# Recognizing a groove and its rim on Disks large-like protein 1

A peptide-binding groove poses a double chemical problem. Its exposed backbone needs hydrogen-bond partners, while its hydrocarbon lining needs side chains of complementary shape. A folded binder must supply both while accommodating the polar and aromatic groups around the rim. Here the target was a PDZ domain of Disks large-like protein 1 from Trichoplax sp. H2, and the binder was an 88-residue miniprotein.

Target sequence: GPLGSQYLDIVLLRGSSGLGFSIAGGTDNPHFDNDTSIYITKVIPGGAAEADGRLKVYDTIVAVDDQLMEDVAHQVCVDALKSAGSEVKLRVKR

Starting binder: QKKSKYEIDYNLIGRVVEKAEKALGGKEEKYEVKKKTGISGLEFLEKIAKKLGLDIEDENFEEKIAEYFKENPEVYEILKSFITPINQ

Predicted complex (target, then binder):
């Protein structure tokens, strides 16, 4: 919640199976009427996120590498994740 | 554990999509539909639930609405547009 928010830096090593999570949200794709955050909706079996084990459903993505993901369009986050290299740094809020 | 509105919203859409994909048997539907601008994924799902007389809080909600999407794949494609898998 707002009073107990935690931030976590997670480095994922993209492999042949990809990063392996689903997202929803963004300024043009709100998950809630007043919430533009980018949310993790699923950790996909077999991908880098599952292998790492730290990413959880309900985390919000605050940054991808050095690019901030607060108050951005959905596709901005998608593009940042897909265009990142083999080592992807996620800062998430829990 | 208590379920907040946000916890319900995060899981619900993802779980509904997963159940609908299983109900469809992995069939690939090529519908090009544009989601309505300014509507949230939860608001979209709530509107469908209301149209069908379904209670989102019902323990069988996910199964019941997955049956609807099986019969209405164009509507299912709109729901899917709110979620993007990052599998590369």
């Amino acid at each position: 919640g707002p009073l107990g928010s935690q931030y976590l830096d997670i480095v994922l090593l993209r492999g042949s199976s990809g990063l392996g999570f689903s997202i929803a949200g963004g300024t043009d794709n709100p998950h809630f009427d007043n919430d533009t955050s980018i949310y993790i909706t699923k950790v996909i079996p077999g991908g880098a996120a599952e292998a790492d084990g730290r990413l959880k459903v309900y985390d919000t993505i605050v940054a991808v590498d050095d690019q901030l993901m607060e108050d951005v369009a959905h596709q901005v986050c998608v593009d940042a994740l897909k265009s990142a290299g083999s080592e992807v740094k996620l800062r998430v809020k829990r | 554990q208590k379920k907040s509105k946000y916890e319900i919203d995060y899981n619900l859409i993802g779980r509904v999509v997963e159940k609908a994909e299983k109900a469809l048997g992995g069939k690939e539907e090529k519908y090009e539909v544009k989601k309505k601008t300014g509507i949230s994924g939860l608001e979209f799902l709530e509107k469908i639930a209301k149209k069908l007389g379904l209670d989102i809080e019902d323990e069988n909600f996910e199964e019941k609405i997955a049956e609807y999407f099986k019969e209405n794949p164009e509507v299912y494609e709109i729901l899917k547009s709110f979620i993007t898998p990052i599998n590369q």

None of these binders was made or assayed, so all structures and binding effects are predictions.

In the starting model, a short binder strand carrying T84 and I86 paired with the target's backbone at G20, F21 and I23. Binder Y10 and L42 lay against target F32 on the rim. A script chose the substitutions, and each design was compared with the incumbent, the best binder up to that point.

## 1. Y10I and L42Y

Together, Y10I and L42Y were predicted to impair binding. In the incumbent, Y10 in the first helix had touched target H31, F32, Y39 and Y58 and hydrogen-bonded to Y39, while binder L42 in the second helix met target F32. Isoleucine offers neither a ring nor a hydroxyl, and tyrosine needs more room than leucine. Either might have disturbed this aromatic patch, but the variant had no reliable pose to examine.

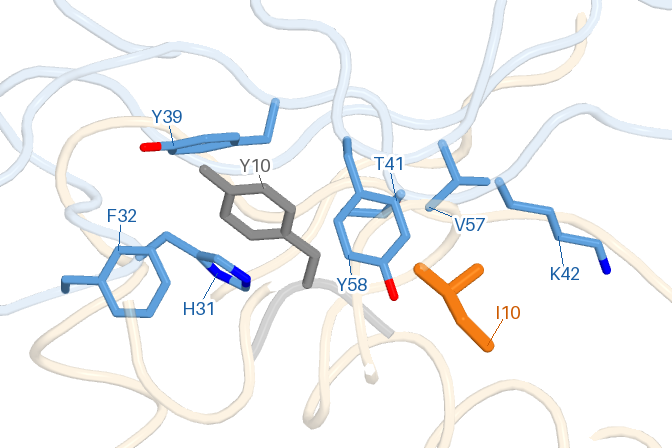
Y10I, overlaid on the earlier pose near target H31, F32, Y39 and Y58, with the old side chain gray, the new one orange and target residues blue. The close-ups each come from a single predicted structure, whose polar contacts are dashed; some don't hold up in repeat predictions, and the text doesn't count them.

## 2. I13K

I13K was predicted to be harmful. Binder I13, in the first helix, had rested against target H31, and with lysine there the complex could not be modelled with confidence. A charge at this hydrophobic position may have unsettled the interface or the binder's own packing.

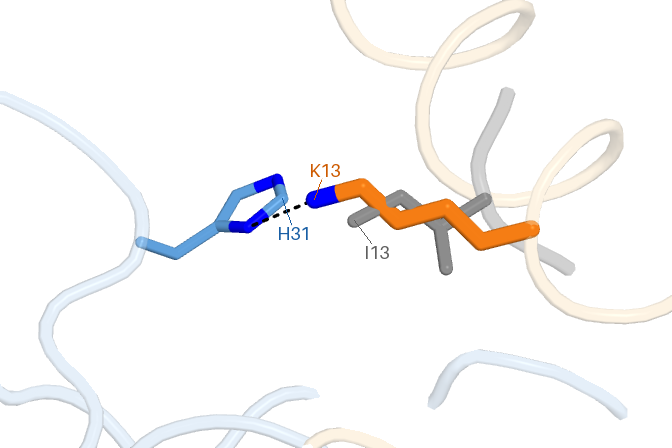
I13K beside target H31.

## 3. K36I, E77V and I86L

The combination of K36I, E77V and I86L was predicted to improve binding, and it became the incumbent. In the binder strand, I86 had packed against target L19, V78 and L81. Leucine instead met target I23, L81 and K82, and the backbone pairing with target G20 and F21 extended to L19.

Leucine branches farther from the backbone than isoleucine and may have fitted the pocket better. The credit could not be assigned to it alone, although binder I36 only grazed target N29 and position 77 stayed clear of the target.

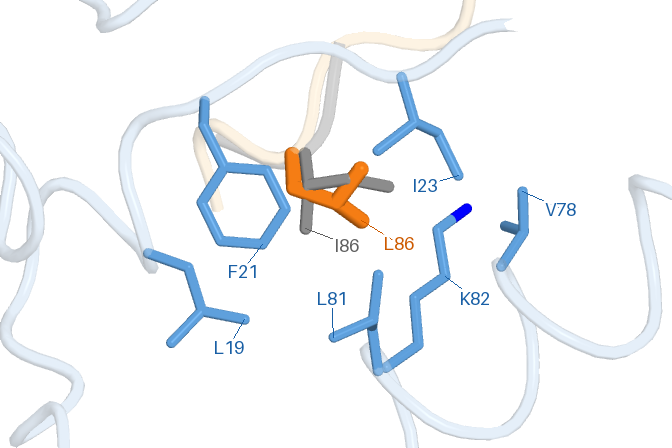
I86L among target L19, F21, I23, V78, L81 and K82.

## 4. Y10A, L42P and F82H

A large loss of binding was predicted for Y10A, L42P and F82H together. The incumbent's Y10 had packed against target F32 and Y58, its L42 against target F32, and its F82, in the fourth helix, against target N29. Alanine removed a ring, proline removed a backbone hydrogen-bond donor, and histidine introduced polarity. No dependable pose emerged, so their separate effects remained unknown.

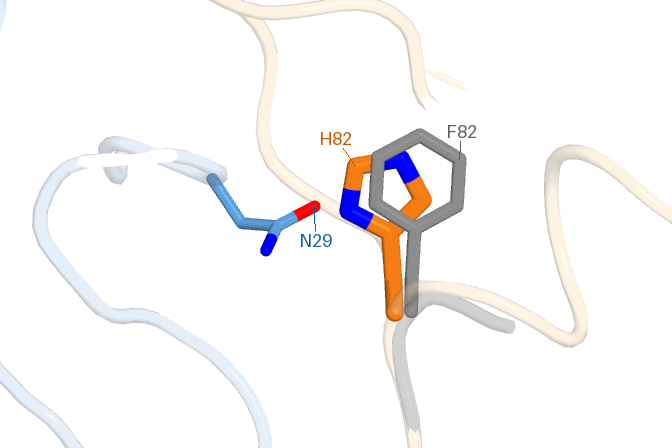
F82H beside target N29.

## 5. L42K and P85E

L42K with P85E was predicted to be harmless, bringing no clear gain, and the incumbent stayed. Lysine kept only a glancing contact with target F32. In the binder strand, glutamate lay against target I44, which proline had scarcely reached. Both positions apparently tolerated a charge, though opposing effects could have cancelled.

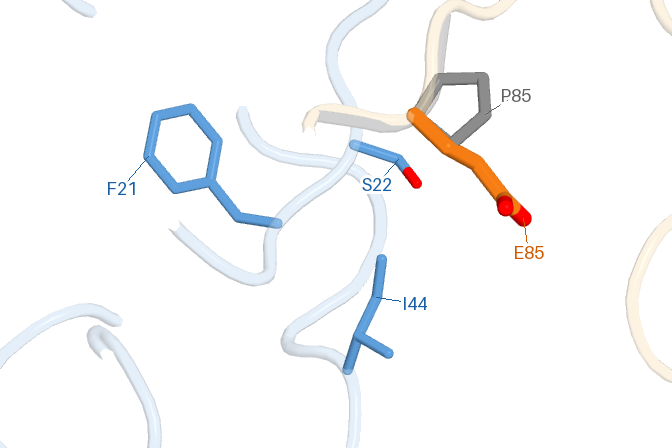
P85E near target F21, S22 and I44.

## 6. T37E and Y76F

T37E and Y76F were predicted to improve binding greatly, and both were carried forward. The binder's loop residue T37 had brushed target D28, whereas glutamate made no lasting contact. Position 76, in the fourth helix, was away from the target before and after.

Elsewhere, binder N11 gained a hydrogen bond to the backbone of target T41, and binder I13 left target H31. The direct contacts did not explain the gain, which may have come from a change in how the binder's loop and helices settled.

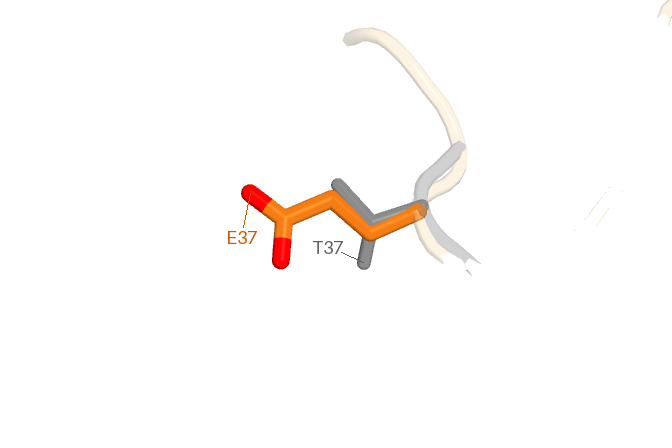
T37E, with the old binder overlaid on the new pose and no target residue near enough to draw.

## 7. Y10F and L42I

Binding was predicted to suffer with Y10F and L42I. Binder F10 retained tyrosine's contacts with target F32 and Y58 and added H31, Y39, T41 and V57. Binder I42 kept leucine's packing on target H31 and F32 and added a backbone hydrogen bond to H31. However, binder N11 lost its bond to target T41, and binder E43 approached the similarly charged target D33. These indirect costs may have outweighed the broader contact.

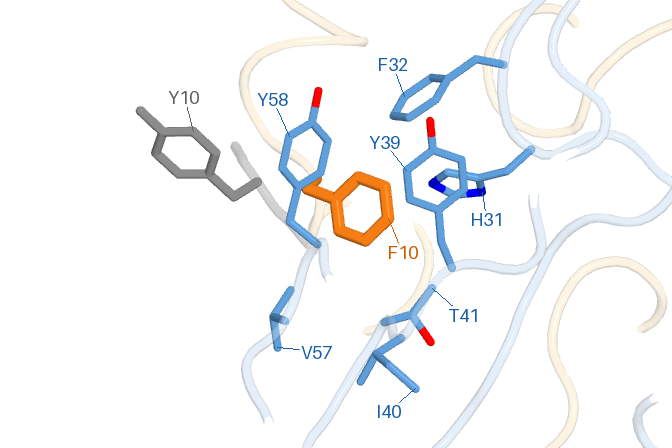
Y10F near target H31, F32, Y39, T41, V57 and Y58, with the old binder overlaid on the new pose.

## 8. G14N

On its own, G14N was predicted to improve binding substantially, and it became the incumbent. Glycine in the binder's first helix had hardly reached target T41. Asparagine hydrogen-bonded to that residue's backbone and packed against target K42.

The pose also shifted. Binder N11 gave up its bond to target T41, while binder Y10 left target F32, met A24 and hydrogen-bonded to H31. A short, neutral amide is well suited to exposed backbone, and it plausibly anchored the helix in this new position.

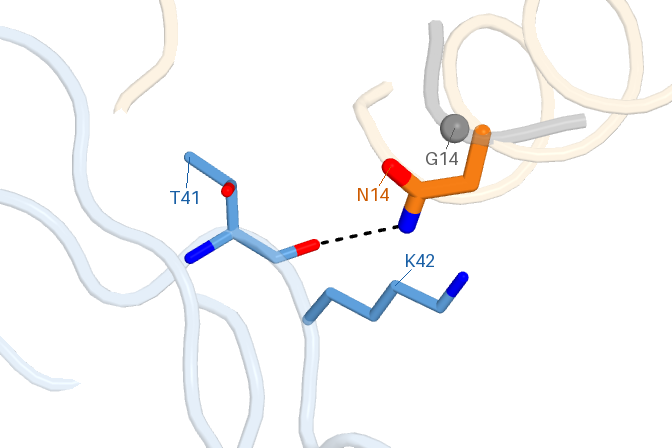
G14N beside target T41 and K42, with the old binder overlaid on the new pose.

## 9. G38H, E43V and F82V

G38H, E43V and F82V were jointly predicted to be very harmful. Binder G38 had formed a backbone hydrogen bond with target D28, whereas histidine only skimmed target D28, N29 and P30. Binder V82 made faint contacts in place of phenylalanine's packing on target N29, while V43 still met target F32, as glutamate had. The binder loop may have needed glycine's conformational freedom, or valine may have been too short at position 82.

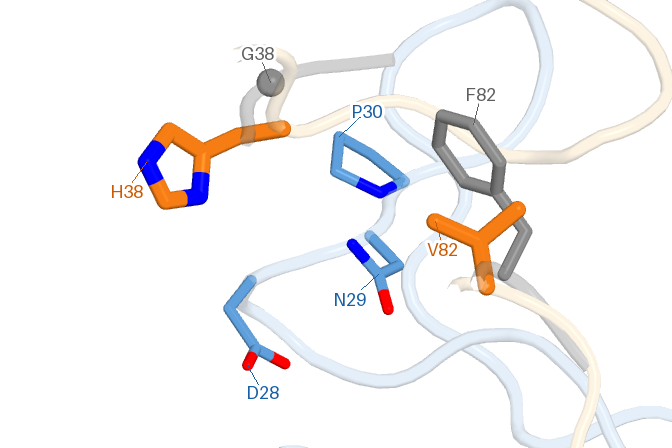
F82V and G38H near target D28, N29 and P30.

## 10. Q1G

Q1G was predicted to leave binding essentially unchanged and was not retained. Glutamine at the binder's N terminus had no persistent partner, while glycine made backbone hydrogen bonds to target F32 and D33. Bonds from a mobile chain end may barely repay the cost of ordering it.

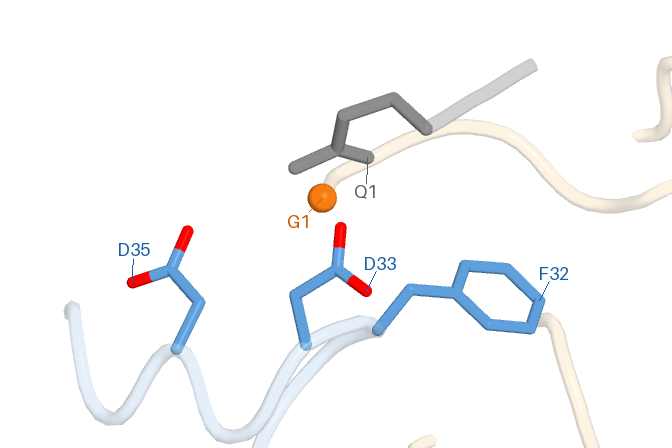
Q1G near target F32, D33 and D35, with the old binder overlaid on the new pose.

## 11. I8T, F82Y and N87S

I8T, F82Y and N87S were predicted to impair binding severely. Binder position 8 remained out of contact, and position 87 stayed only loosely associated with target S17, G18 and I44. Binder Y82 exchanged phenylalanine's packing on target N29 for a backbone hydrogen bond, and binder Y10 lost its hold on target A24 and its bond to H31. The added hydroxyl may have been hard to accommodate, but it was never tried alone.

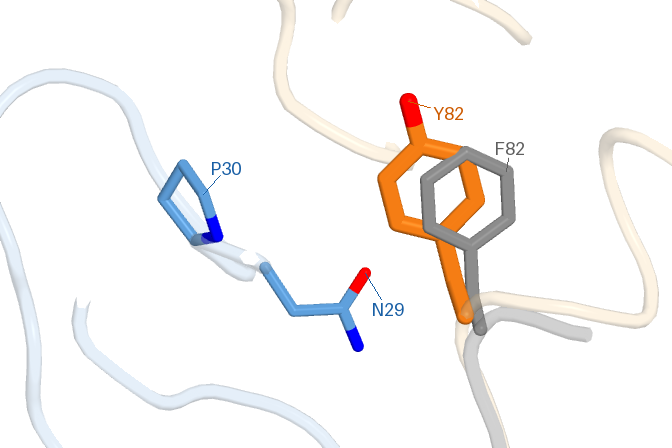
F82Y beside target N29 and P30.

## 12. Q1M, F82L and N87L

The set Q1M, F82L and N87L was predicted to be harmless but no more, so the incumbent stood. Binder L82 preserved the packing on target N29, suggesting that a sizeable nonpolar side chain could replace the ring. The previously free position 1 now touched target H31, Y39 and Y58, and binder L87 firmed up the contact with target I44. Meanwhile, binder L86 lost its backbone bond to target L19, which may have offset those additions.

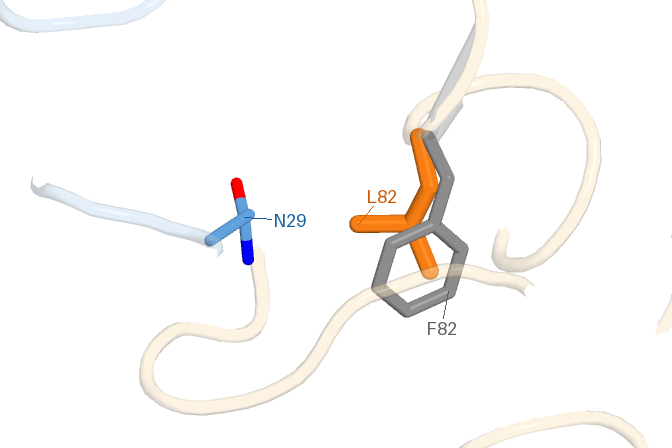
F82L beside target N29.

## 13. Y10W, I39L and P85L

The prediction for Y10W, I39L and P85L was a sharp impairment of binding. Binder W10 still packed on target A24, T41 and Y58, but lost tyrosine's contact with H31 and its hydrogen bonds to H31 and Y58. Binder L39 kept the backbone bond to target N29, and L85 gained packing on target I44. The bulkier indole, lacking tyrosine's hydroxyl, was a plausible but unproven cause.

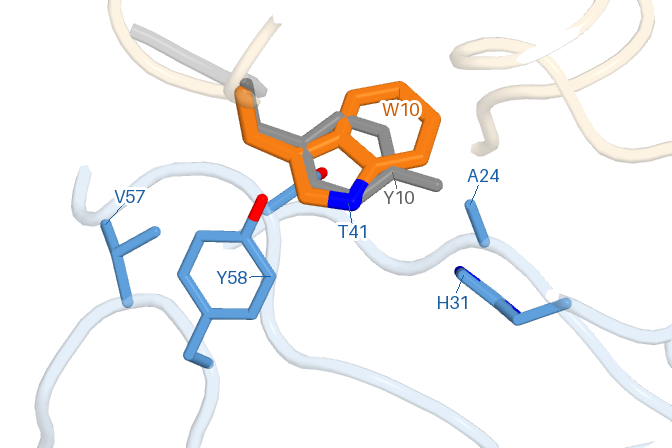
Y10W among target A24, H31, T41, V57 and Y58.

## 14. Q1Y, Y10V and N14D

Combining Q1Y, Y10V and N14D was predicted to be strongly harmful. Position 1 remained free of the target. Binder V10 lost target A24 and T41, kept Y58, and met F32, Y39 and V57. Binder D14 still touched target K42 and hydrogen-bonded to T41, but no longer to its backbone. Aspartate lacks asparagine's side-chain donor, so that change, the missing ring, or both may have loosened the helix.

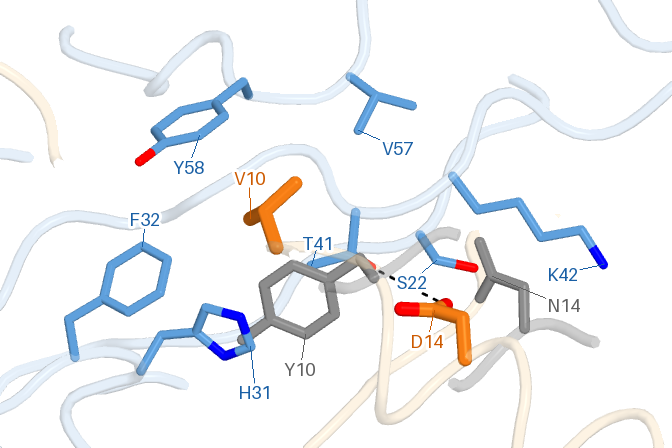
Y10V and N14D near target H31, F32, T41, K42, V57 and Y58.

## 15. K3M

K3M was predicted to have little effect on binding and was set aside. Methionine reached target Y58, where lysine had made no regular contact. A nonpolar touch from the binder's N-terminal loop was probably too peripheral to matter.

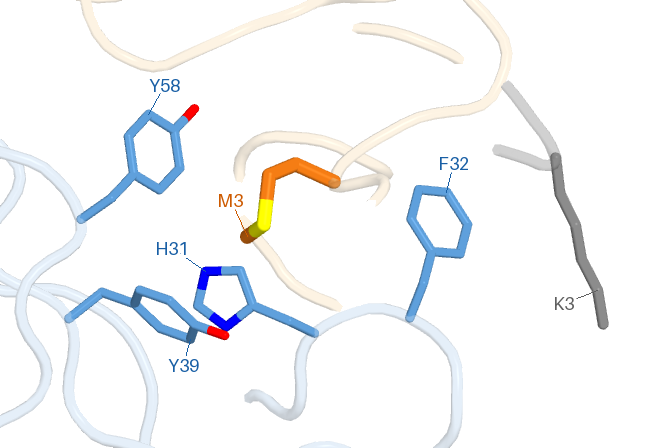
K3M near target H31, F32, Y39 and Y58, with the old binder overlaid on the new pose.

## 16. S40K

S40K alone was predicted to impair binding markedly. Serine in the binder loop had packed on target H31 and made a backbone hydrogen bond with target P30. Lysine lost that bond, although it touched target P30, H31 and F32 and formed a salt bridge with D33. An exposed ion pair competes with water, and it probably could not compensate for disturbing the close fit between the loops.

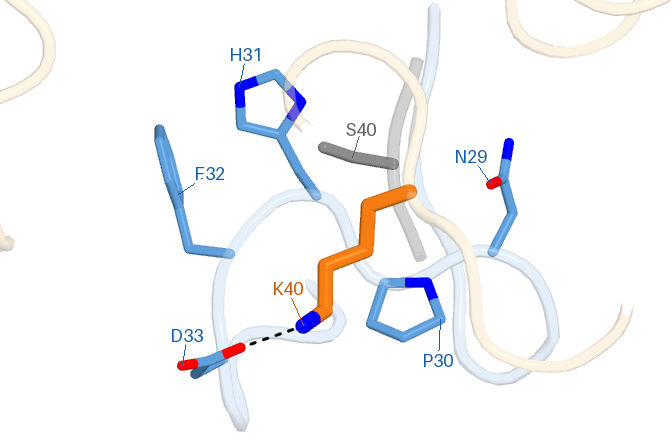
S40K near target N29, P30, H31, F32 and D33.

## What the target wants from a binder

The best binder was design 8, which carried G14N, K36I, T37E, Y76F, E77V and I86L. It had a confidently modelled interface and was predicted to bind far better than the starting design.

Final binder: QKKSKYEIDYNLINRVVEKAEKALGGKEEKYEVKKIEGISGLEFLEKIAKKLGLDIEDENFEEKIAEYFKENPEVFVILKSFITPLNQ

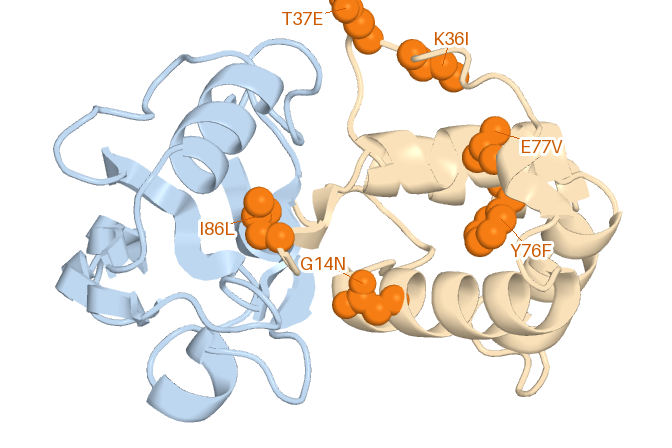
The final complex, with the target pale blue, the binder pale orange and side chains that differ from the start as orange spheres.

In the groove, the predictions favored a paired binder strand, with T84 hydrogen-bonding to target H74 and L86 packing against target I23, L81 and K82. On the binder's first helix, they favored N14 as a neutral partner for the backbone of target T41, and Y10 among target A24, H31, T41 and Y58. Every design that replaced Y10 was predicted to bind worse, though each carried other substitutions.

Along the target's D28–F32 loop, the predictions favored close backbone pairing, with small residues at binder positions 38 and 40, the evidence being firmer at 40. Binder position 82 appeared to suit phenylalanine or leucine against target N29. E37 and F76 were favored as a pair, for reasons the contacts left open.

The predictions argued against lysine at binder positions 13 and 40 and, less directly, against histidine, valine or tyrosine at 82. Extra contacts from the N terminus brought no predicted gain, and a new salt bridge did not make up for a disturbed backbone fit.